A binder for this site on the ClpS core domain-containing adaptor protein from Nitrospirota has a mixed chemical problem to solve. The surface is largely helical, with aromatic and aliphatic side chains set among polar and charged ones. Covering the greasy groups also risks burying polar neighbors that then need new partners.

The target sequence is: MGPGTKTAERTRDSSYVVEPWNVILLNDEWHTFNEVILQLIKATRCSSKKASDIAWEVHTRGEAICYTGPKERCEHVAVILKEIDLGFRIERMA

The starting binder is a 114-residue nanobody: QVQLVETGGGLVQPGGSLRLSCTASGFTISNSVATWYRQAPGKQRELVAVIIPDDGGTNYTDSVRGRFTISRDNTKNMVYLQMNSLKPEDTAVYYCNVGPVTSWGQGTQVTVSS

Predicted structure:
Amino acid sequence: MGPGTKTAERTRDSSYVVEPWNVILLNDEWHTFNEVILQLIKATRCSSKKASDIAWEVHTRGEAICYTGPKERCEHVAVILKEIDLGFRIERMA
Amino acid sequence: QVQLVETGGGLVQPGGSLRLSCTASGFTISNSVATWYRQAPGKQRELVAVIIPDDGGTNYTDSVRGRFTISRDNTKNMVYLQMNSLKPEDTAVYYCNVGPVTSWGQGTQVTVSS
């Protein structure tokens, strides 16, 4: 008889403090500035001013953080960015 | 049908000025981001200026900052680019892009030549 009675061990409930993640938008040569701005507003619900500032930074620096939040929210933003084939990456905020 | 038409280009000497106009039809520009791009021969189209519909957030590529001014007139449904102190390097076809328009117009040729 082994000790193999399976004990239903509850690991710690992980209703835990949200670890922030970044969605980083990447520059490309195929989208107009307006297309990027409209999609950023759709994905993140930011103002047109913020979307314009992000798009400008992407244009001038090659990339910019466009959203910071819980991983699930970042993945949702990414799905919306993918709708028009915008390039991005998601990374843990360090 | 939505459409943008660029006008106001021409031949000008270095140091001169031109004002480009972009006329929008089929939609109103009042809540749209407006942009100007340019494309020199053999080069990729580059962003020149942007104006947002809010309190006049504008931005410019470094090579034109202080010389070019983007503006809009919502009552005329038009976007402008005032170009001062023109240089030969500013020679290009200029295009506007506003709001829902996803295609490029014919543009307007600016030639700066001594």
């Amino acid at each position: 008889m082994g000790p193999g009675t399976k004990t239903a061990e509850r690991t710690r409930d992980s209703s835990y403090v949200v670890e922030p993640w970044n969605v980083i938008l990447l520059n490309d040569e195929w989208h107009t500035f307006n297309e990027v701005i409209l999609q950023l507003i759709k994905a993140t619900r930011c103002s047109s001013k913020k979307a314009s500032d992000i798009a400008w930074e992407v244009h001038t620096r090659g990339e910019a953080i466009c959203y910071t939040g819980p991983k699930e929210r970042c993945e949702h933003v990414a799905v919306i960015l993918k709708e028009i084939d915008l390039g991005f990456r998601i990374e843990r905020m360090a | 049908q939505v459409q943008l038409v660029e006008t106001g280009g021409g031949l000008v000497q270095p140091g001169g000025s031109l004002r480009l106009s972009c006329t929008a039809s089929g939609f109103t520009i009042s809540n749209s981001v407006a942009t100007w791009y340019r494309q020199a021969p053999g080069k990729q189209r580059e962003l020149v200026a942007v104006i947002i519909p809010d309190d006049g957030g504008t931005n410019y590529t470094d090579s034109v900052r202080g010389r070019f001014t983007i503006s809009r007139d919502n009552t005329k449904n038009m976007v402008y680019l005032q170009m001062n102190s023109l240089k030969p390097e500013d020679t290009a076809v200029y295009y506007c892009n506003v709001g829902p328009v996803t295609s490029w117009g014919q543009g307007t040729q600016v030639t700066v030549s001594s």

Numbering runs sequentially along each chain, not by an antibody scheme. Every structure and outcome here is computed, with the effects of mutations inferred from predictions rather than measured. Each candidate is built on the running best and compared with it.

## Candidate 1: N97→L

Is N97→L, in CDR3, a downgrade from the starting design?

Result: No, it is a predicted upgrade, and it becomes the running best.

Both side chains rest against target T32. Leucine is similar in size to asparagine but has no amide to satisfy, which may make it easier to bury there.

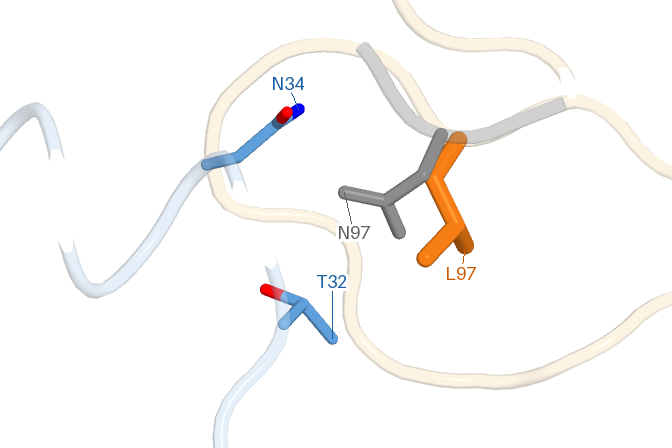
N97→L near target T32 and N34, with the old side chain in gray, the new one in orange and target residues in blue. Only one of the repeated predictions is pictured each time, with dashes for its possible hydrogen bonds; the description keeps to bonds found in a majority of the models.

## Candidate 2: V33→P + T35→I

Can I order this CDR1 pair without worrying about losing binding?

Result: No, predicted binding drops sharply.

Binder V33 touches target N34 and I37 and makes a backbone hydrogen bond to N34, while binder T35 meets target F33. The variant cannot be placed reliably. Proline lacks a backbone NH and isoleucine adds bulk, so either could be responsible.

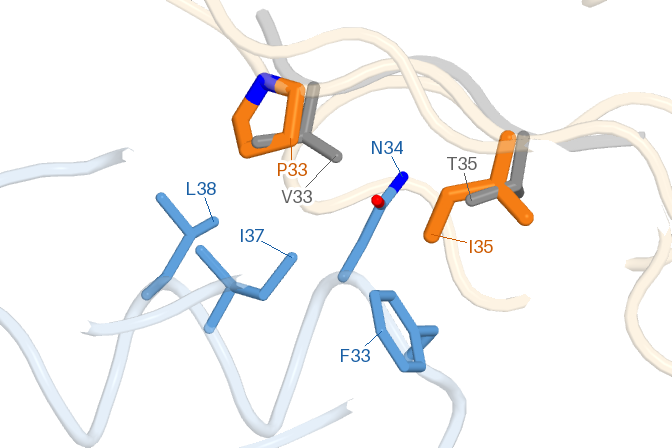
V33→P + T35→I with target F33, N34, I37 and L38.

## Candidate 3: G99→K

What does G99→K, in CDR3, do to binding?

Result: It greatly weakens predicted binding.

The glycine backbone hydrogen-bonds to target N34. Lysine gives up that bond and lies against target L38, and binder T102 loses touch with target E35. A long, charged side chain may displace the loop from this close approach.

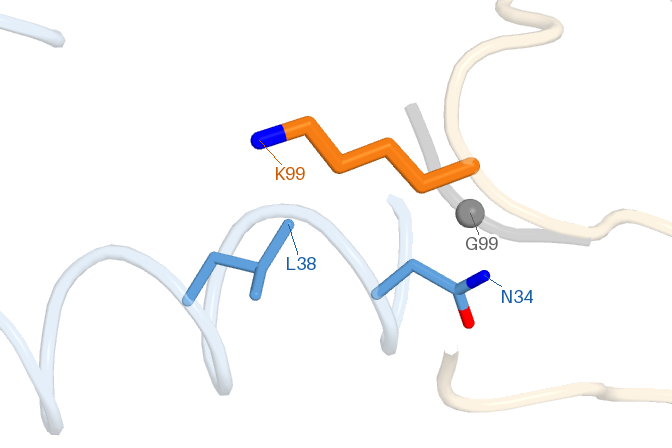
G99→K beside target N34 and L38.

## Candidate 4: T35→I

Should T35→I on its own count as a downgrade?

Result: Yes, a large predicted downgrade.

Threonine sits against target F33, but with isoleucine no dependable complex emerges. This mutation is therefore damaging even without the proline of candidate 2. An aromatic neighbor might seem to invite more hydrocarbon, yet the position may need threonine's smaller size, its hydroxyl or both.

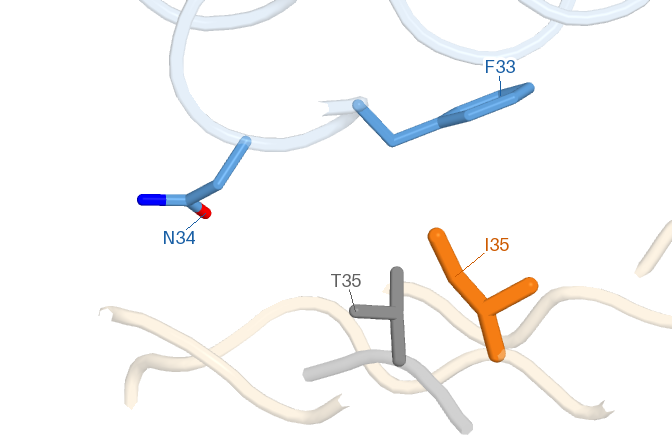
T35→I next to target F33 and N34.

## Candidate 5: I52→Q + T102→K

Is it safe to order these mutations in CDR2 and CDR3?

Result: No, binding is expected to drop.

Binder Q52 keeps isoleucine's contact with target K49 and adds a hydrogen bond to target S52. Binder K102 turns a simple contact with target E35 into a salt bridge. These gains may not repay the cost of stripping water from polar groups, though the pair hides which mutation hurts.

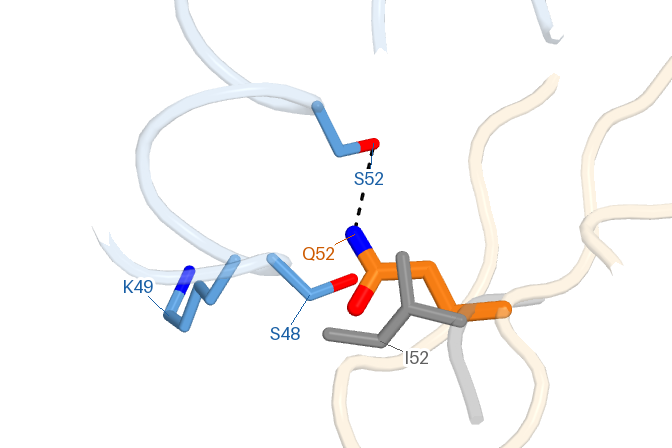
I52→Q with target S48, K49 and S52.

## Candidate 6: L97→Q + G99→K

How does this CDR3 pair affect binding?

Result: Predicted binding is much weaker.

In the running best, binder L97 leans on target T32 and the G99 backbone bonds to target N34. The variant has no trustworthy docked structure to compare. The lysine was already harmful alone, so this says little about the glutamine.

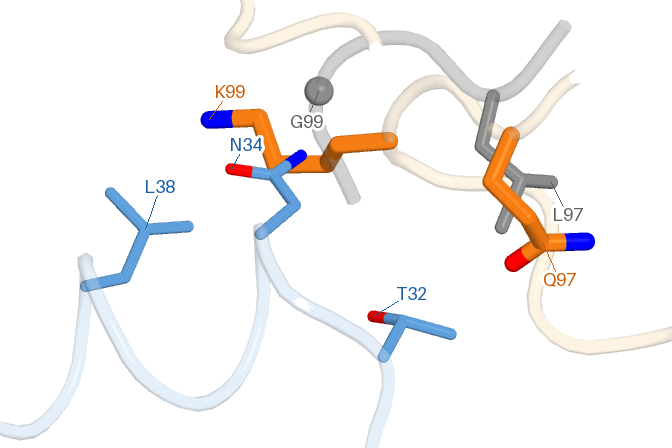
L97→Q + G99→K near target T32, N34 and L38.

## Candidate 7: N59→Q + L97→A

Is this combination in CDR2 and CDR3 a step down from the running best?

Result: No, the prediction is essentially a lateral move.

Binder Q59 stays against target W56, and its longer reach adds hydrogen bonds to target S52 and D53. Binder A97 trades the target T32 contact for a backbone bond to target N34, while binder T102 leaves target E35. Gains and losses may cancel, and neither mutation is kept.

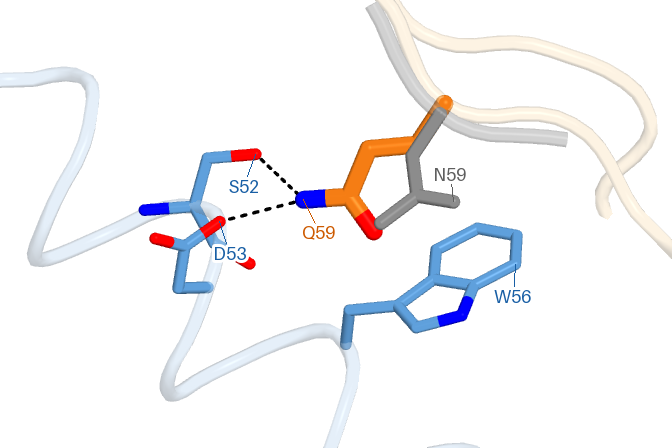
N59→Q with target S52, D53 and W56.

## Candidate 8: N59→V

Can I order N59→V, in CDR2, and expect to keep binding?

Result: No, the modelled loss is large.

Asparagine lies against target W56, while the valine variant finds no convincing binding arrangement. Glutamine was tolerated in the previous pair, so valine's branching near the backbone or its lack of polarity may be the problem.

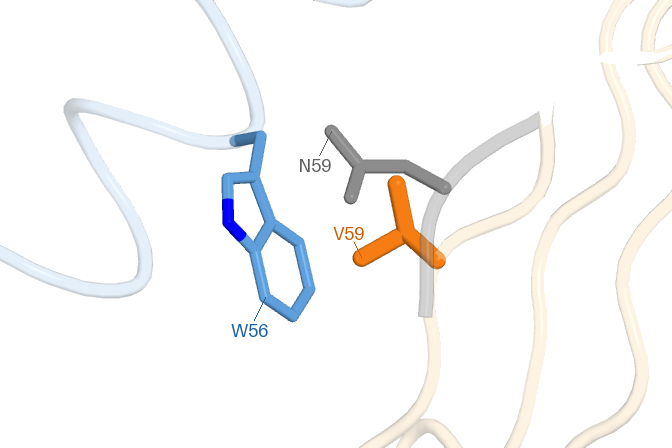
N59→V beside target W56.

## Candidate 9: P53→M

What happens to binding with P53→M, in CDR2?

Result: Nothing notable; predicted binding holds steady.

Proline only grazes target S48, and methionine makes no lasting contact. Next door, binder I52 shifts from target K49 to S52. Position 53 appears to contribute little directly, and proline stays.

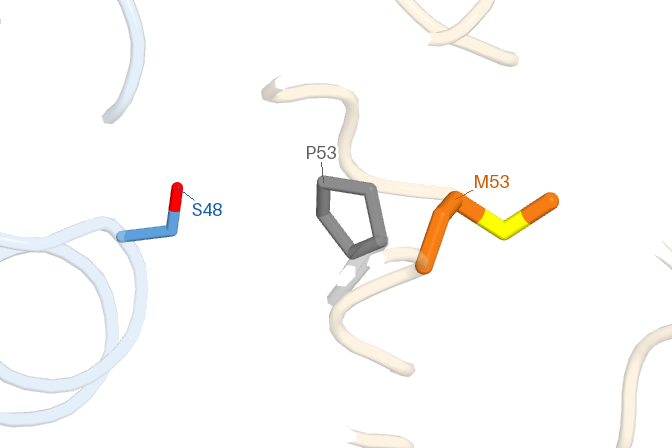
P53→M near target S48.

## Candidate 10: T35→W

Does T35→W, in CDR1, rate as a downgrade?

Result: Yes, and by a wide predicted margin.

Threonine's contact with target F33 gives way to a complex too uncertain to interpret. Tryptophan could in principle stack with phenylalanine, but together with the isoleucine result, this suggests there is little spare room.

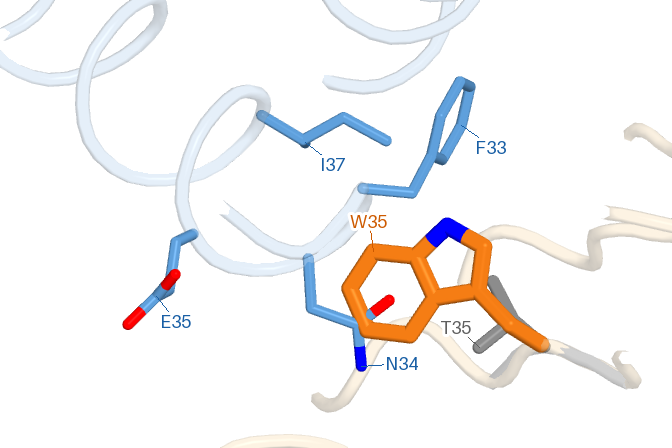
T35→W laid onto the earlier design's pose, with target F33, N34, E35 and I37.

## Candidate 11: I52→V

Could I order I52→V, in CDR2, without sacrificing binding?

Result: Yes, predicted binding improves, making this the running best.

Valine keeps the contact with target K49 and adds one with target S48. Binder D54 also gains a hydrogen bond to the backbone of that lysine. Removing one carbon may let the loop settle closer to the helix while preserving a nonpolar contact.

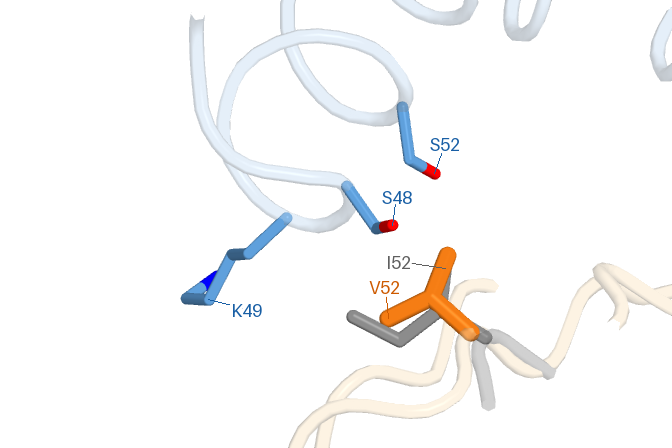
I52→V with target S48, K49 and S52.

## Candidate 12: G56→D + G99→S

What do these mutations in CDR2 and CDR3 do to binding?

Result: They greatly strengthen predicted binding, and both join the running best.

Binder position 56 has no consistent target contact before or after. Binder S99 brushes target N34 and L38, without glycine's backbone bond. Elsewhere, binder T35 gains contact with target N34 and the binder D54 backbone bonds to target S48, while binder T102 leaves target E35.

Replacing flexible glycines may steady the loops, but the contacts do not fully explain the gain, and neither mutation can take sole credit.

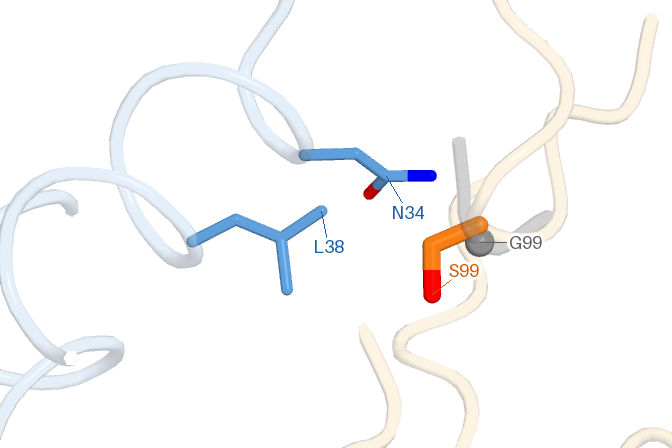
G99→S beside target N34 and L38.

## Candidate 13: L97→N + P100→S

Should this CDR3 pair be considered a downgrade?

Result: Yes, a steep one in the prediction.

Binder N97 keeps leucine's backbone bond to target N34 and adds another hydrogen bond there, but loses target T32. Binder S100 skims target L38, where proline made no steady contact, and the S99 backbone gains a bond to target N34. The drop agrees with candidate 1's preference for leucine, though removing proline could also loosen the loop.

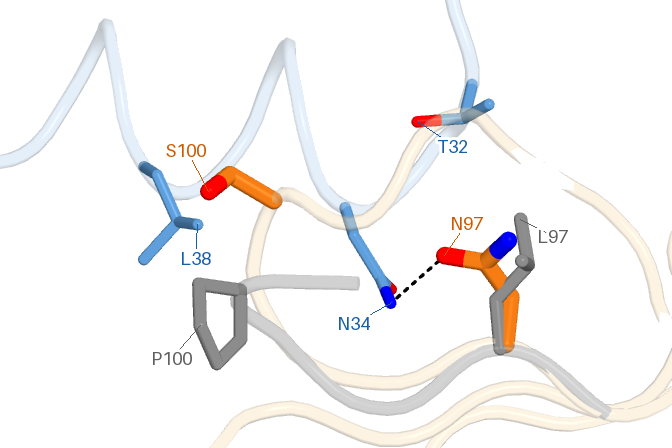
L97→N + P100→S with target T32, N34 and L38.

## Candidate 14: V50→I

Can I order V50→I, in CDR2, with no worry about binding?

Result: No, modelled binding falls.

Both residues touch target F33 and W56. With isoleucine, however, binder T35 stops packing against target F33 and N34, and framework L47 loses target H59. A new contact between binder W104 and target T32 does not make up for it. The extra carbon may wedge apart a snug patch.

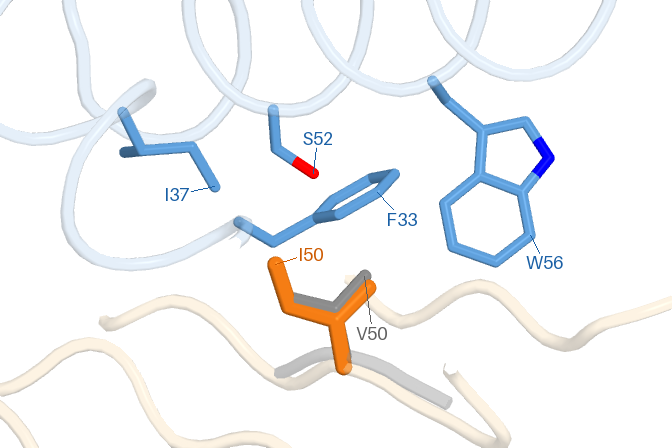
V50→I among target F33, I37, S52 and W56.

## Candidate 15: S32→T

What effect does S32→T, in the binder's CDR1, have?

Result: Predicted binding is about the same.

Neither side chain engages the target consistently, which probably explains the tolerance. Binder T102 regains target E35 while binder V52 loses target K49. Serine is retained.

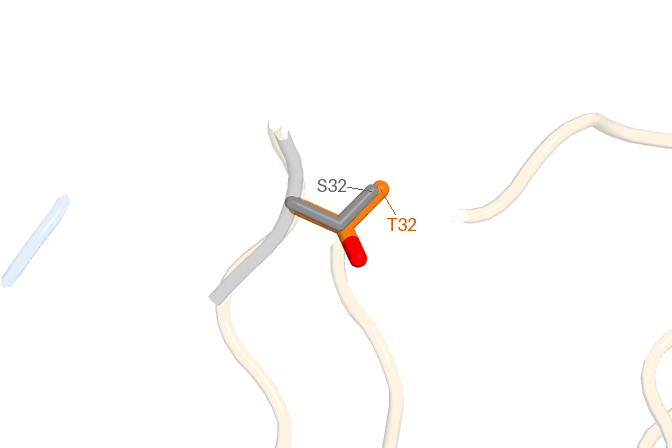
S32→T on the binder, with no target residue close enough to draw.

## Candidate 16: V50→H + N59→Y

Is this CDR2 pair a downgrade from the running best?

Result: Yes, a major predicted downgrade.

Binder H50 keeps target F33, swaps W56 for I37 and hydrogen-bonds to target S52. Binder Y59 keeps target W56, touches S52 and bonds to K49 and D53. Although binder P53 now meets target S48, binder T35 loses its packing on target F33 and N34, and binder D54 loses its backbone bond to S48. As in candidate 14, added bulk seems to disturb the surrounding fit, though the two rings cannot be judged separately.

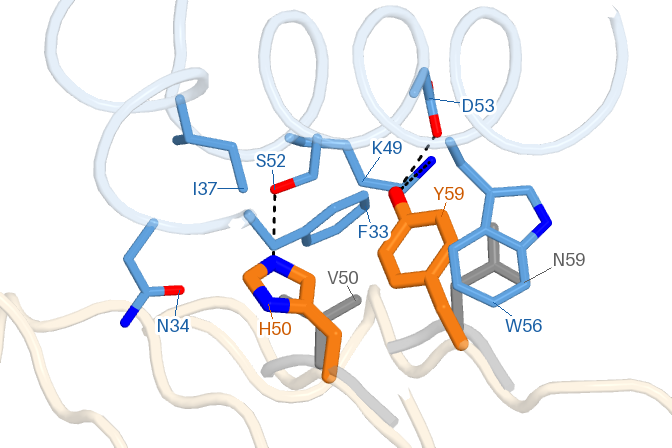
V50→H + N59→Y with target F33, N34, I37, K49, S52, D53 and W56.

## Candidate 17: T35→Q

Would ordering T35→Q, in CDR1, leave binding intact?

Result: No, binding is predicted to fall substantially.

Like threonine, glutamine touches target F33 and hydrogen-bonds to target N34, but it no longer packs against N34. Binder L97 loses its backbone bond to N34, while binder S99 and P53 pick up contacts with target N34 and S48, respectively. Polarity alone seems insufficient, and greater size is what all three replacements for threonine share.

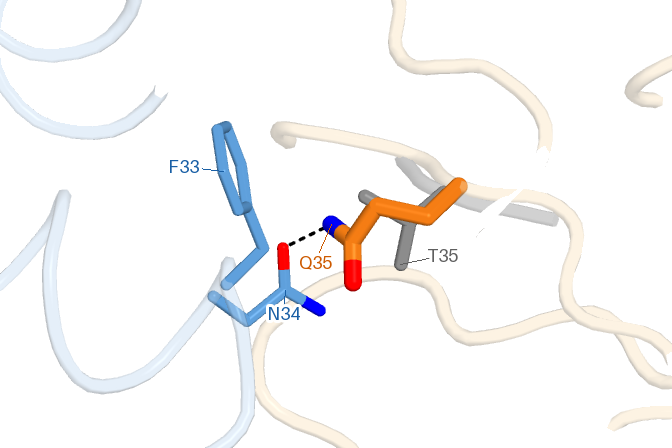
T35→Q next to target F33 and N34.

## The overall best

Candidate 12 is the best design, carrying N97→L + I52→V + G56→D + G99→S. Its modelled interface is confident, and its predicted binding is far better than the starting design's.

Its sequence is: QVQLVETGGGLVQPGGSLRLSCTASGFTISNSVATWYRQAPGKQRELVAVIVPDDDGTNYTDSVRGRFTISRDNTKNMVYLQMNSLKPEDTAVYYCLVSPVTSWGQGTQVTVSS

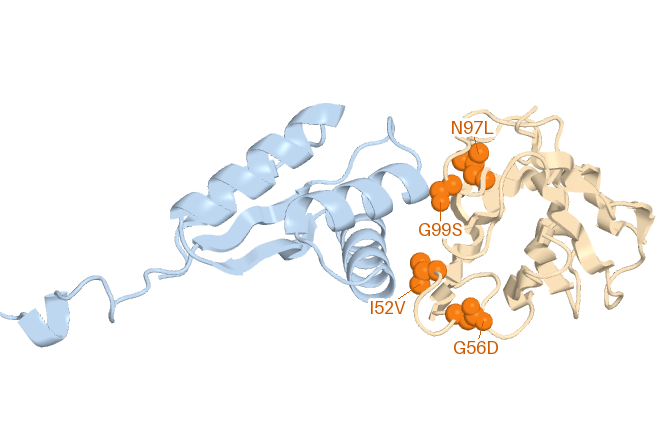
The whole final complex, with the target in pale blue, the binder in pale orange and side chains that differ from the start as orange spheres.

## What this target wants

The predictions favor a close fit of modest side chains around target F33, N34 and W56. Binder T35 is especially sensitive: a small polar residue here touches F33 and hydrogen-bonds to N34. Compact, nonpolar V50 meets both aromatic rings, and binder N59 offers an amide against W56. Binder V33 contacts target N34 and I37, framework L47 covers target F33, W56 and H59, and framework Y37 bonds to the F33 backbone, although none of these three was varied alone.

Toward target S48 and K49, the favored arrangement is a small hydrophobic valine at binder position 52, with D54 supplying hydrogen bonds to S48. In CDR3, it is leucine at 97 against target T32 and a small residue at 99, with serine there supported only alongside binder D56.

The predictions argue against enlarging binder positions 35 and 50, placing valine at 59 or putting lysine at 99. They also caution against choosing mutations for new hydrogen bonds or salt bridges alone, since several candidates gain these and still lose predicted binding.